# Changing a minibinder against an AraC/XylS-type domain

The target is an HTH araC/xylS-type domain-containing protein from Bacillota, possibly represented here by just one domain. Such helix-turn-helix domains typically bind DNA.

Target sequence: MAQEVLFKYSEKVSQTKNKCYSKTIIFCKNYIYSHLYEDLNREAIAKAVNLNPSYLSVLFKKEVGISMSEYIQQTKINESINLLTFTNTSIHQICSLLNFTDQSYFTKIFRKFTGTTPKDYRERYHL

Starting binder, a 92-residue minibinder: DKKEEKLVKKYIKKLRKLAEEIAKSPVTMEQFKEIFRNINKIDKLLLEKLGDKGEEYQLRNVRLVHDFQRFGDNSAEVAEKIKEYVAFVESQ

The site combines the target's helical residues Tyr33, Glu79, Asn82, Leu83, Phe86 and Leu97 with loop residues such as Tyr37, Asn88 and Leu127. The binder faces it with its second and third helices. All structures and binding effects here are computed, and none has been tested by experiment. Each mutant is made from, and compared with, the best design so far.

## V65H+D73E

The binder's Val65, in helix 3, rests against the target's Asn82 and Leu83, while its loop residue Asp73 has no lasting contact. What happens with histidine and glutamate in their places?

Predicted binding is greatly reduced. His65 meets the target's Asn82, Phe86 and Thr87 but loses Leu83, and Glu73 stays free. A polar ring may suit this greasy patch poorly, though the two changes are not separated.

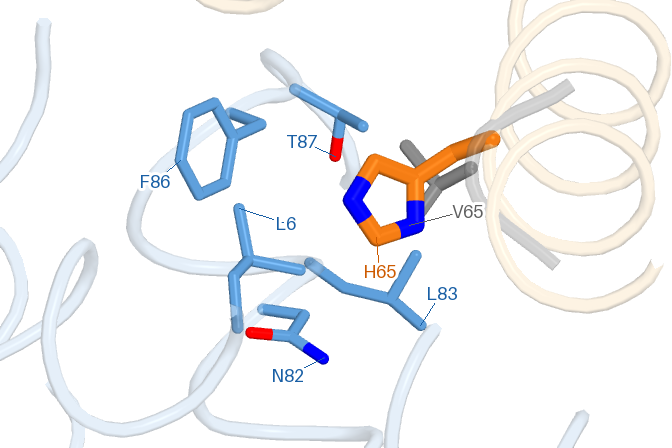
V65H near the target's Asn82, Leu83, Phe86 and Thr87, with the old side chain gray, the new one orange and target residues blue. Only one of the repeated predictions is pictured each time, with dashes for its possible hydrogen bonds; the description keeps to bonds found in a majority of the models.

## F36L+Q69Y

In the binder, Phe36 of helix 2 touches the target's Phe86, and Gln69 of helix 3 touches the target's Tyr33. How does it fare if one position loses a ring and the other gains one?

This mutant's predicted binding is sharply reduced. Leu36 retains the target's Phe86, and Tyr69 spreads over its Val5, Tyr33, Asn82 and Phe86. Losing aromatic packing or partly burying a hydroxyl could each be costly, but the contacts alone do not explain the drop.

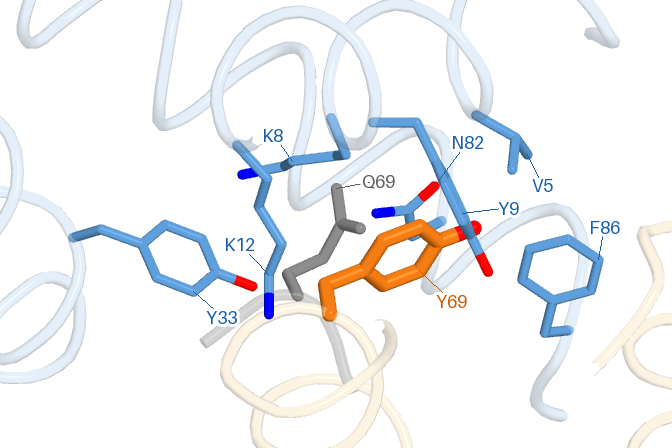
Q69Y beside the target's Val5, Tyr33, Asn82 and Phe86.

## R37W

The binder's Arg37, in helix 2, leans on Leu127 at the end of the target chain. What does tryptophan do here?

It leaves predicted binding essentially unchanged. Trp37 only grazes that leucine, while the binder's Arg70 picks up the target's Ser34. A chain end probably offers little enclosure for a large ring.

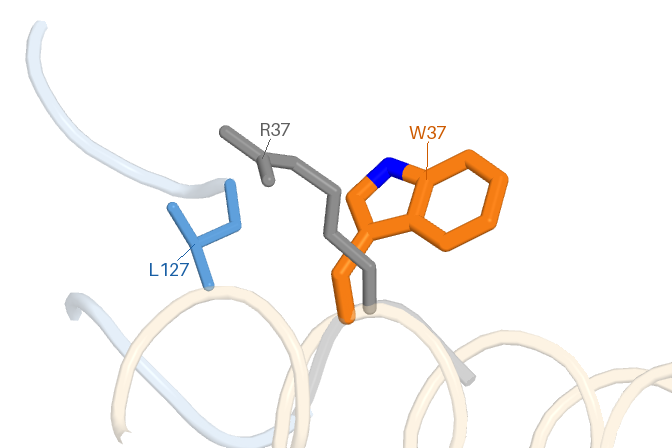
R37W with the target's Leu127.

## F32W+E55V

The binder's Phe32, in helix 2, contacts the target's Phe86, and its Glu55, in helix 3, brushes the target's Gln93. Does a larger ring, together with the removal of a charge, matter?

Predicted binding is about unchanged. Trp32 lies against the target's Phe7 instead, Val55 remains marginal, and the binder's Arg37 leaves the target's Leu127. Exchanging one aromatic partner for another may be an even trade.

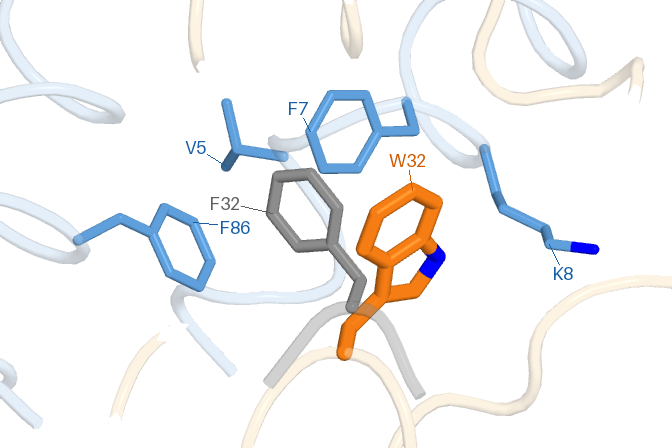
F32W among the target's Val5, Phe7, Lys8 and Phe86.

## V62A+H66R

In binder helix 3, Val62 nestles among the target's Tyr37, Leu83, Thr89 and Leu97. The binder's His66 touches the target's Tyr33 and Tyr37 and hydrogen-bonds to Glu79 and to both the backbone and side chain of Tyr33. What follows from shrinking one and lengthening the other?

Predicted binding is reduced. Ala62 keeps only the target's Tyr37 and Leu83. Arg66 forms a salt bridge with the target's Glu79 and retains the Tyr33 backbone bond, but loses the bond to its side chain. Either change could be responsible.

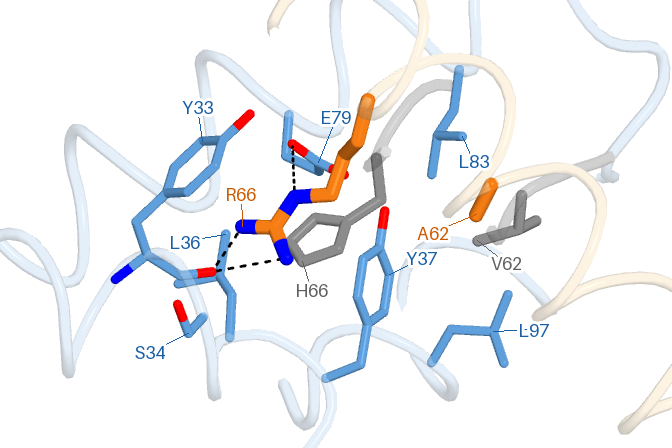
V62A+H66R with the target's Tyr33, Tyr37, Glu79, Leu83 and Leu97.

## H66R

How does arginine perform alone, replacing the binder histidine that links the target's Tyr33, Tyr37 and Glu79?

Here too, predicted binding is reduced. The salt bridge forms and the tyrosine side-chain bond disappears, while the binder's Val62, Val65 and Arg70 lose the target's Leu97, Asn82 and Tyr33, respectively. The compact histidine likely fits its partners in a way a long, flexible cation cannot.

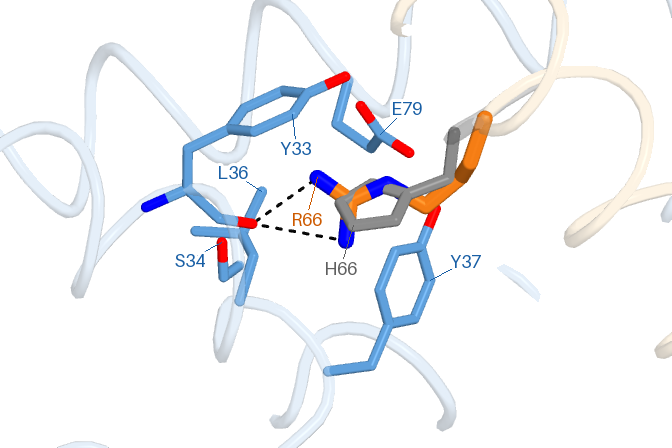
H66R beside the target's Tyr33, Tyr37 and Glu79.

## Q58L+N61P

In binder helix 3, Gln58 skims the target's Asn88, Thr89 and Gln93, and Asn61 skims its Thr87. What do leucine and proline make of these light contacts?

The pair reduces predicted binding. Leu58 stays peripheral and Pro61 settles against the target's Thr87, but the binder's Asp43 loses its hydrogen bond to the target's Asn88. Proline lacks the backbone hydrogen a helix needs, so distortion is plausible, although leucine may contribute.

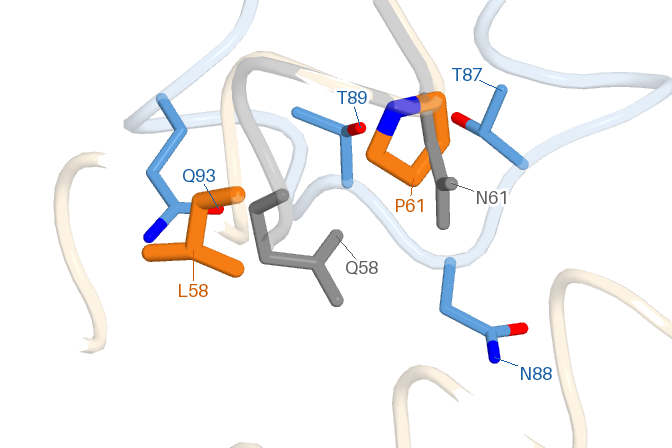
Q58L+N61P near the target's Thr87, Asn88, Thr89 and Gln93.

## F36Y+H66R

Suppose the binder's Phe36, next to the target's Phe86, gains a hydroxyl while arginine replaces His66 beside the target's Tyr33 and Glu79. Where does that leave the design?

Predicted binding is reduced, much as with H66R alone. Tyr36 keeps the target's Phe86 and adds Leu127. Arg66 makes its salt bridge, but the binder's Val65 slips off the target's Asn82 and Leu83. The arginine probably suffices to explain the loss.

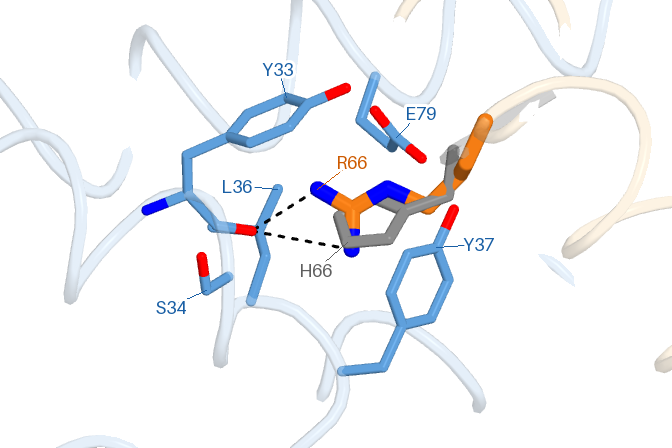
H66R in the double mutant, with the target's Tyr33, Tyr37 and Glu79.

## M29Y+V62L

The binder's Met29, in helix 2, touches the target's Gln3, and its Val62 sits among the target's Tyr37, Leu83, Thr89 and Leu97. What comes of enlarging both?

The result is strongly reduced predicted binding. Tyr29 reaches the target's Ala2, Gln3, Leu6, Phe7 and Phe86, while Leu62 keeps its neighbors except Thr89. Leucine might crowd its niche, or tyrosine might disturb the target's N-terminus; the contacts do not decide between them.

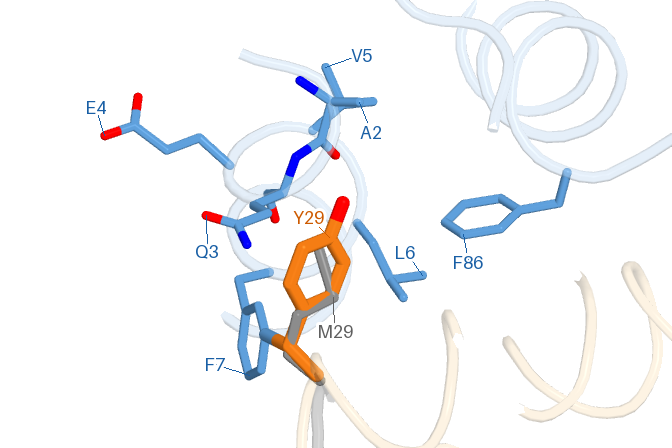
M29Y with the target's Ala2, Gln3, Leu6, Phe7 and Phe86.

## F36L+H66K

Now leucine replaces the binder's Phe36, facing the target's Phe86, and lysine replaces His66, bonded to the target's Tyr33 and Glu79. How do these open chains compare with the rings?

Predicted binding is greatly reduced. Leu36 touches the target's Phe7, Phe86 and Leu127, but Lys66 retains only Tyr37, and the histidine's hydrogen bonds are all gone. That is a likely cost, though F36L also appeared in an earlier mutant with a large predicted loss.

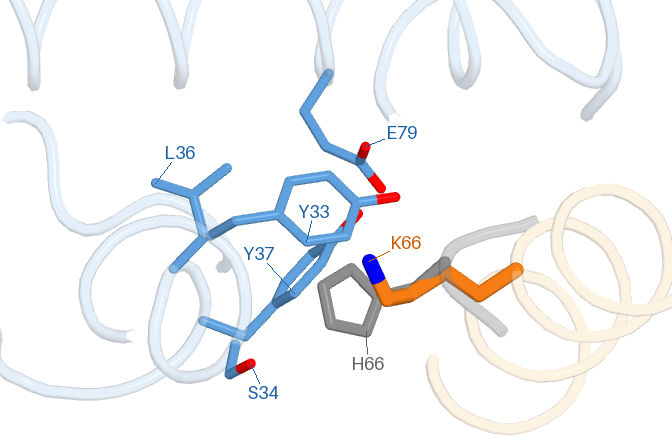
H66K near the target's Tyr33, Tyr37 and Glu79.

## V65R

The binder's Val65 contacts the target's Asn82 and Leu83, with the acidic Glu79 not far away. What would arginine do?

On its own, it sharply reduces predicted binding. Arg65 keeps both partners, adds the target's Phe86 and Thr87, and forms a salt bridge with Glu79. Stripping water from a charged group in this largely nonpolar spot probably costs more than the ion pair repays.

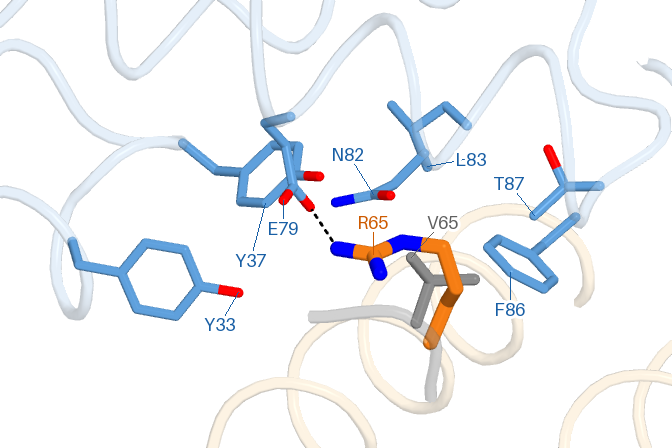
V65R among the target's Glu79, Asn82, Leu83, Phe86 and Thr87.

## M29L+N40Q

In binder helix 2, Met29 meets the target's Gln3, while Asn40 lightly touches the target's Phe86, Thr87, Asn88, His126 and Leu127. Do leucine and a longer amide make a difference?

Predicted binding remains roughly unchanged. Leu29 shifts to the target's Phe7, and Gln40 hydrogen-bonds to the target's His126 and the backbone of Thr85 and Phe86. These bonds may simply replace ones made with water.

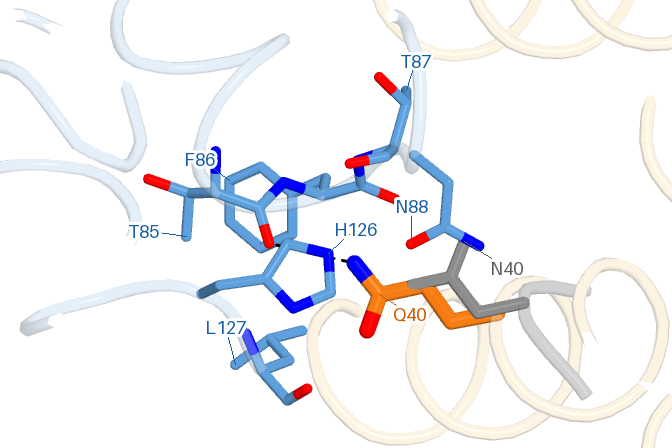
N40Q beside the target's Thr85, Phe86 and His126.

## K3N

The binder's Lys3, in helix 1, makes no sustained contact with the target. What is the effect of asparagine?

Predicted binding is effectively unchanged. Asn3 also stays clear of the target, so the charge here presumably matters little.

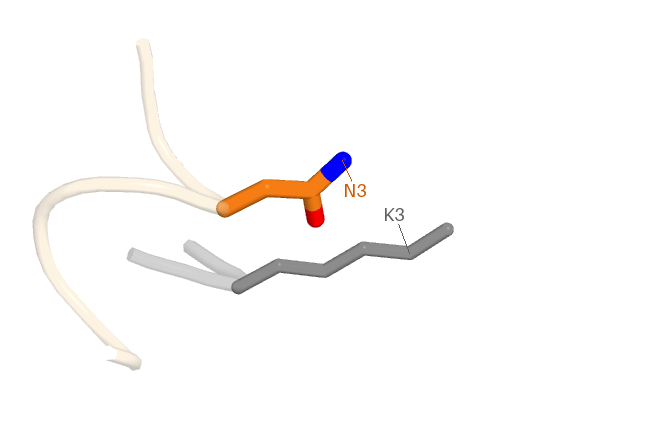
K3N, with no target residue near enough to draw.

## K44H

The binder's Lys44, in helix 2, just reaches the target's Asn88. Does histidine behave differently?

The swap leaves predicted binding about unchanged. His44 has the same glancing contact, suggesting a rim position that accepts either polar side chain.

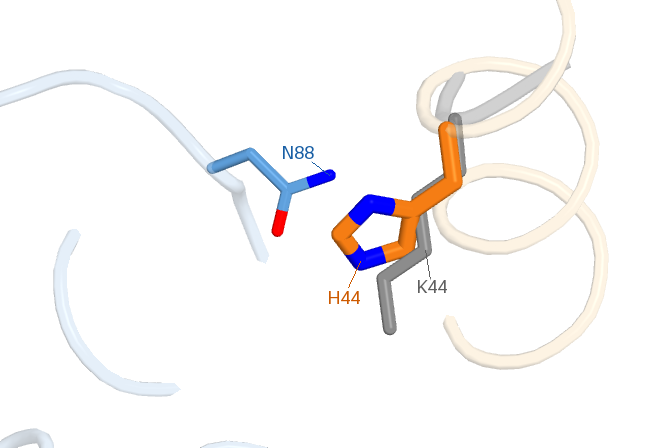
K44H next to the target's Asn88.

## Q69F+S91A

The binder's Gln69 lies against the target's Tyr33, and its Ser91, in helix 4, has no regular target partner. What do phenylalanine and alanine bring?

Predicted binding is improved, and both changes are carried forward. Phe69 contacts the target's Asn82 and Phe86, the binder's His66 nestles against the target's Glu79, and Ala91 remains off the interface. Aromatic packing is a plausible cause, though alanine could help by stabilizing its helix. The earlier Tyr69 came with F36L, so its poor showing cannot be pinned on the hydroxyl.

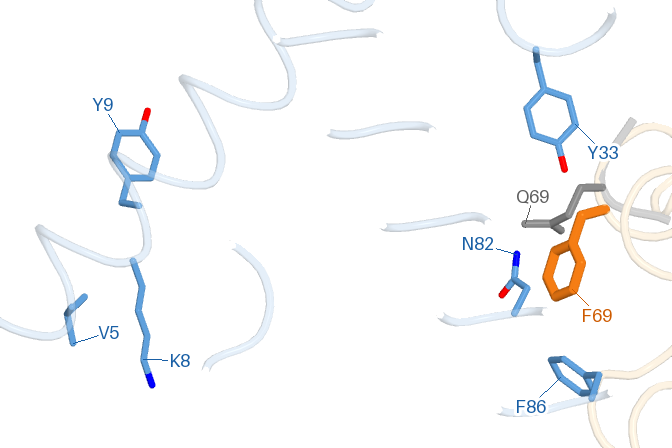
Q69F with the target's Tyr33, Asn82 and Phe86.

## E55Q+V65D

In the new best design so far, the binder's Val65 touches the target's Asn82, Leu83 and Thr87, and its Glu55 brushes the target's Gln93. What if position 55 loses a negative charge and position 65 gains one?

Predicted binding is drastically reduced, and the modeled pose is too uncertain for contacts to be assigned. Aspartate is the likelier cause, since it brings charge to a greasy patch near the target's Glu79, but it is not tested alone.

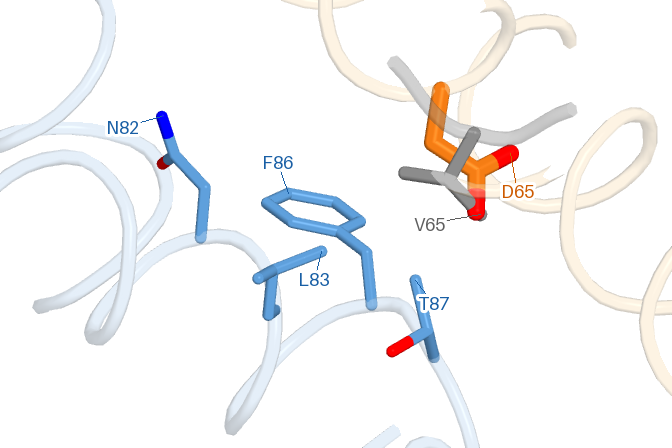
V65D near the target's Asn82, Leu83, Phe86 and Thr87.

## V65L

The binder's Val65 still faces the target's Asn82, Leu83 and Thr87. How does a larger hydrocarbon side chain fare?

Leucine improves predicted binding and is kept. Leu65 holds those partners and adds the target's Phe86. The binder's Phe69 gains the target's Tyr33, although its Arg70 loses a hydrogen bond to the target's Ser34. Histidine and arginine also reached Phe86, so the benefit likely comes from filling this space without polar atoms.

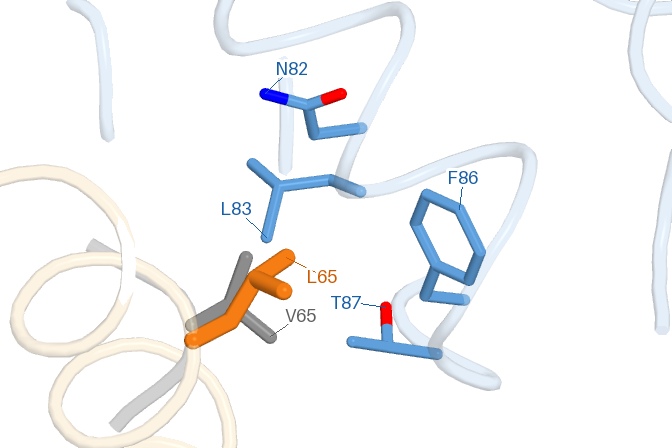
V65L with the target's Asn82, Leu83, Phe86 and Thr87, the old binder overlaid on the new pose.

## What this target wants from a binder

The best design overall carries V65L+Q69F+S91A. Its predicted binding is improved over the start, and its interface is modeled with confidence.

Final binder sequence: DKKEEKLVKKYIKKLRKLAEEIAKSPVTMEQFKEIFRNINKIDKLLLEKLGDKGEEYQLRNVRLLHDFFRFGDNSAEVAEKIKEYVAFVEAQ

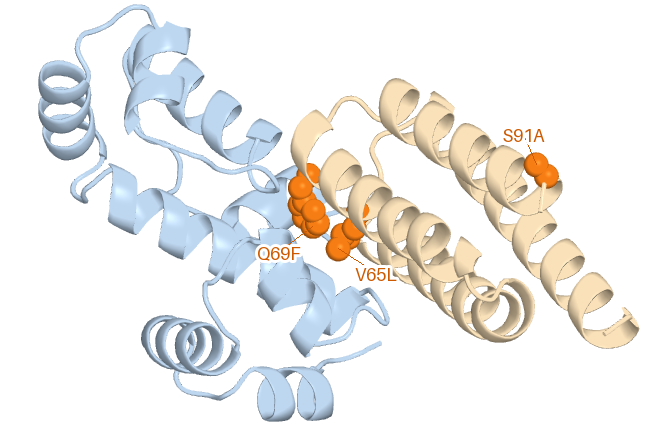
The whole final complex, with the target pale blue, the binder pale orange and side chains that differ from the start as orange spheres.

The predictions favor a nonpolar face on binder helix 3 surrounding a well-placed histidine. Leu65 covers the target's Asn82, Leu83, Phe86 and Thr87, and His66 hydrogen-bonds to the target's Tyr33 and Glu79. The binder's Val62 fits among the target's Tyr37, Leu83 and Leu97, and its Phe69 lies against the target's Tyr33 and Asn82, though neither choice is tested in isolation.

On binder helix 2, the predictions support keeping aromatic rings at positions 32 and 36, beside the target's Phe86. The binder's Asn40 and Asp43 supply hydrogen bonds around the target's Asn88, while binder positions 3, 37 and 44 tolerate the changes tried.

The predictions disfavor polar or charged side chains at binder position 65 and long cations at 66, even when they form a salt bridge. Leucine at 36 or 62 and proline at 61 also deserve caution, though each appears only alongside another change.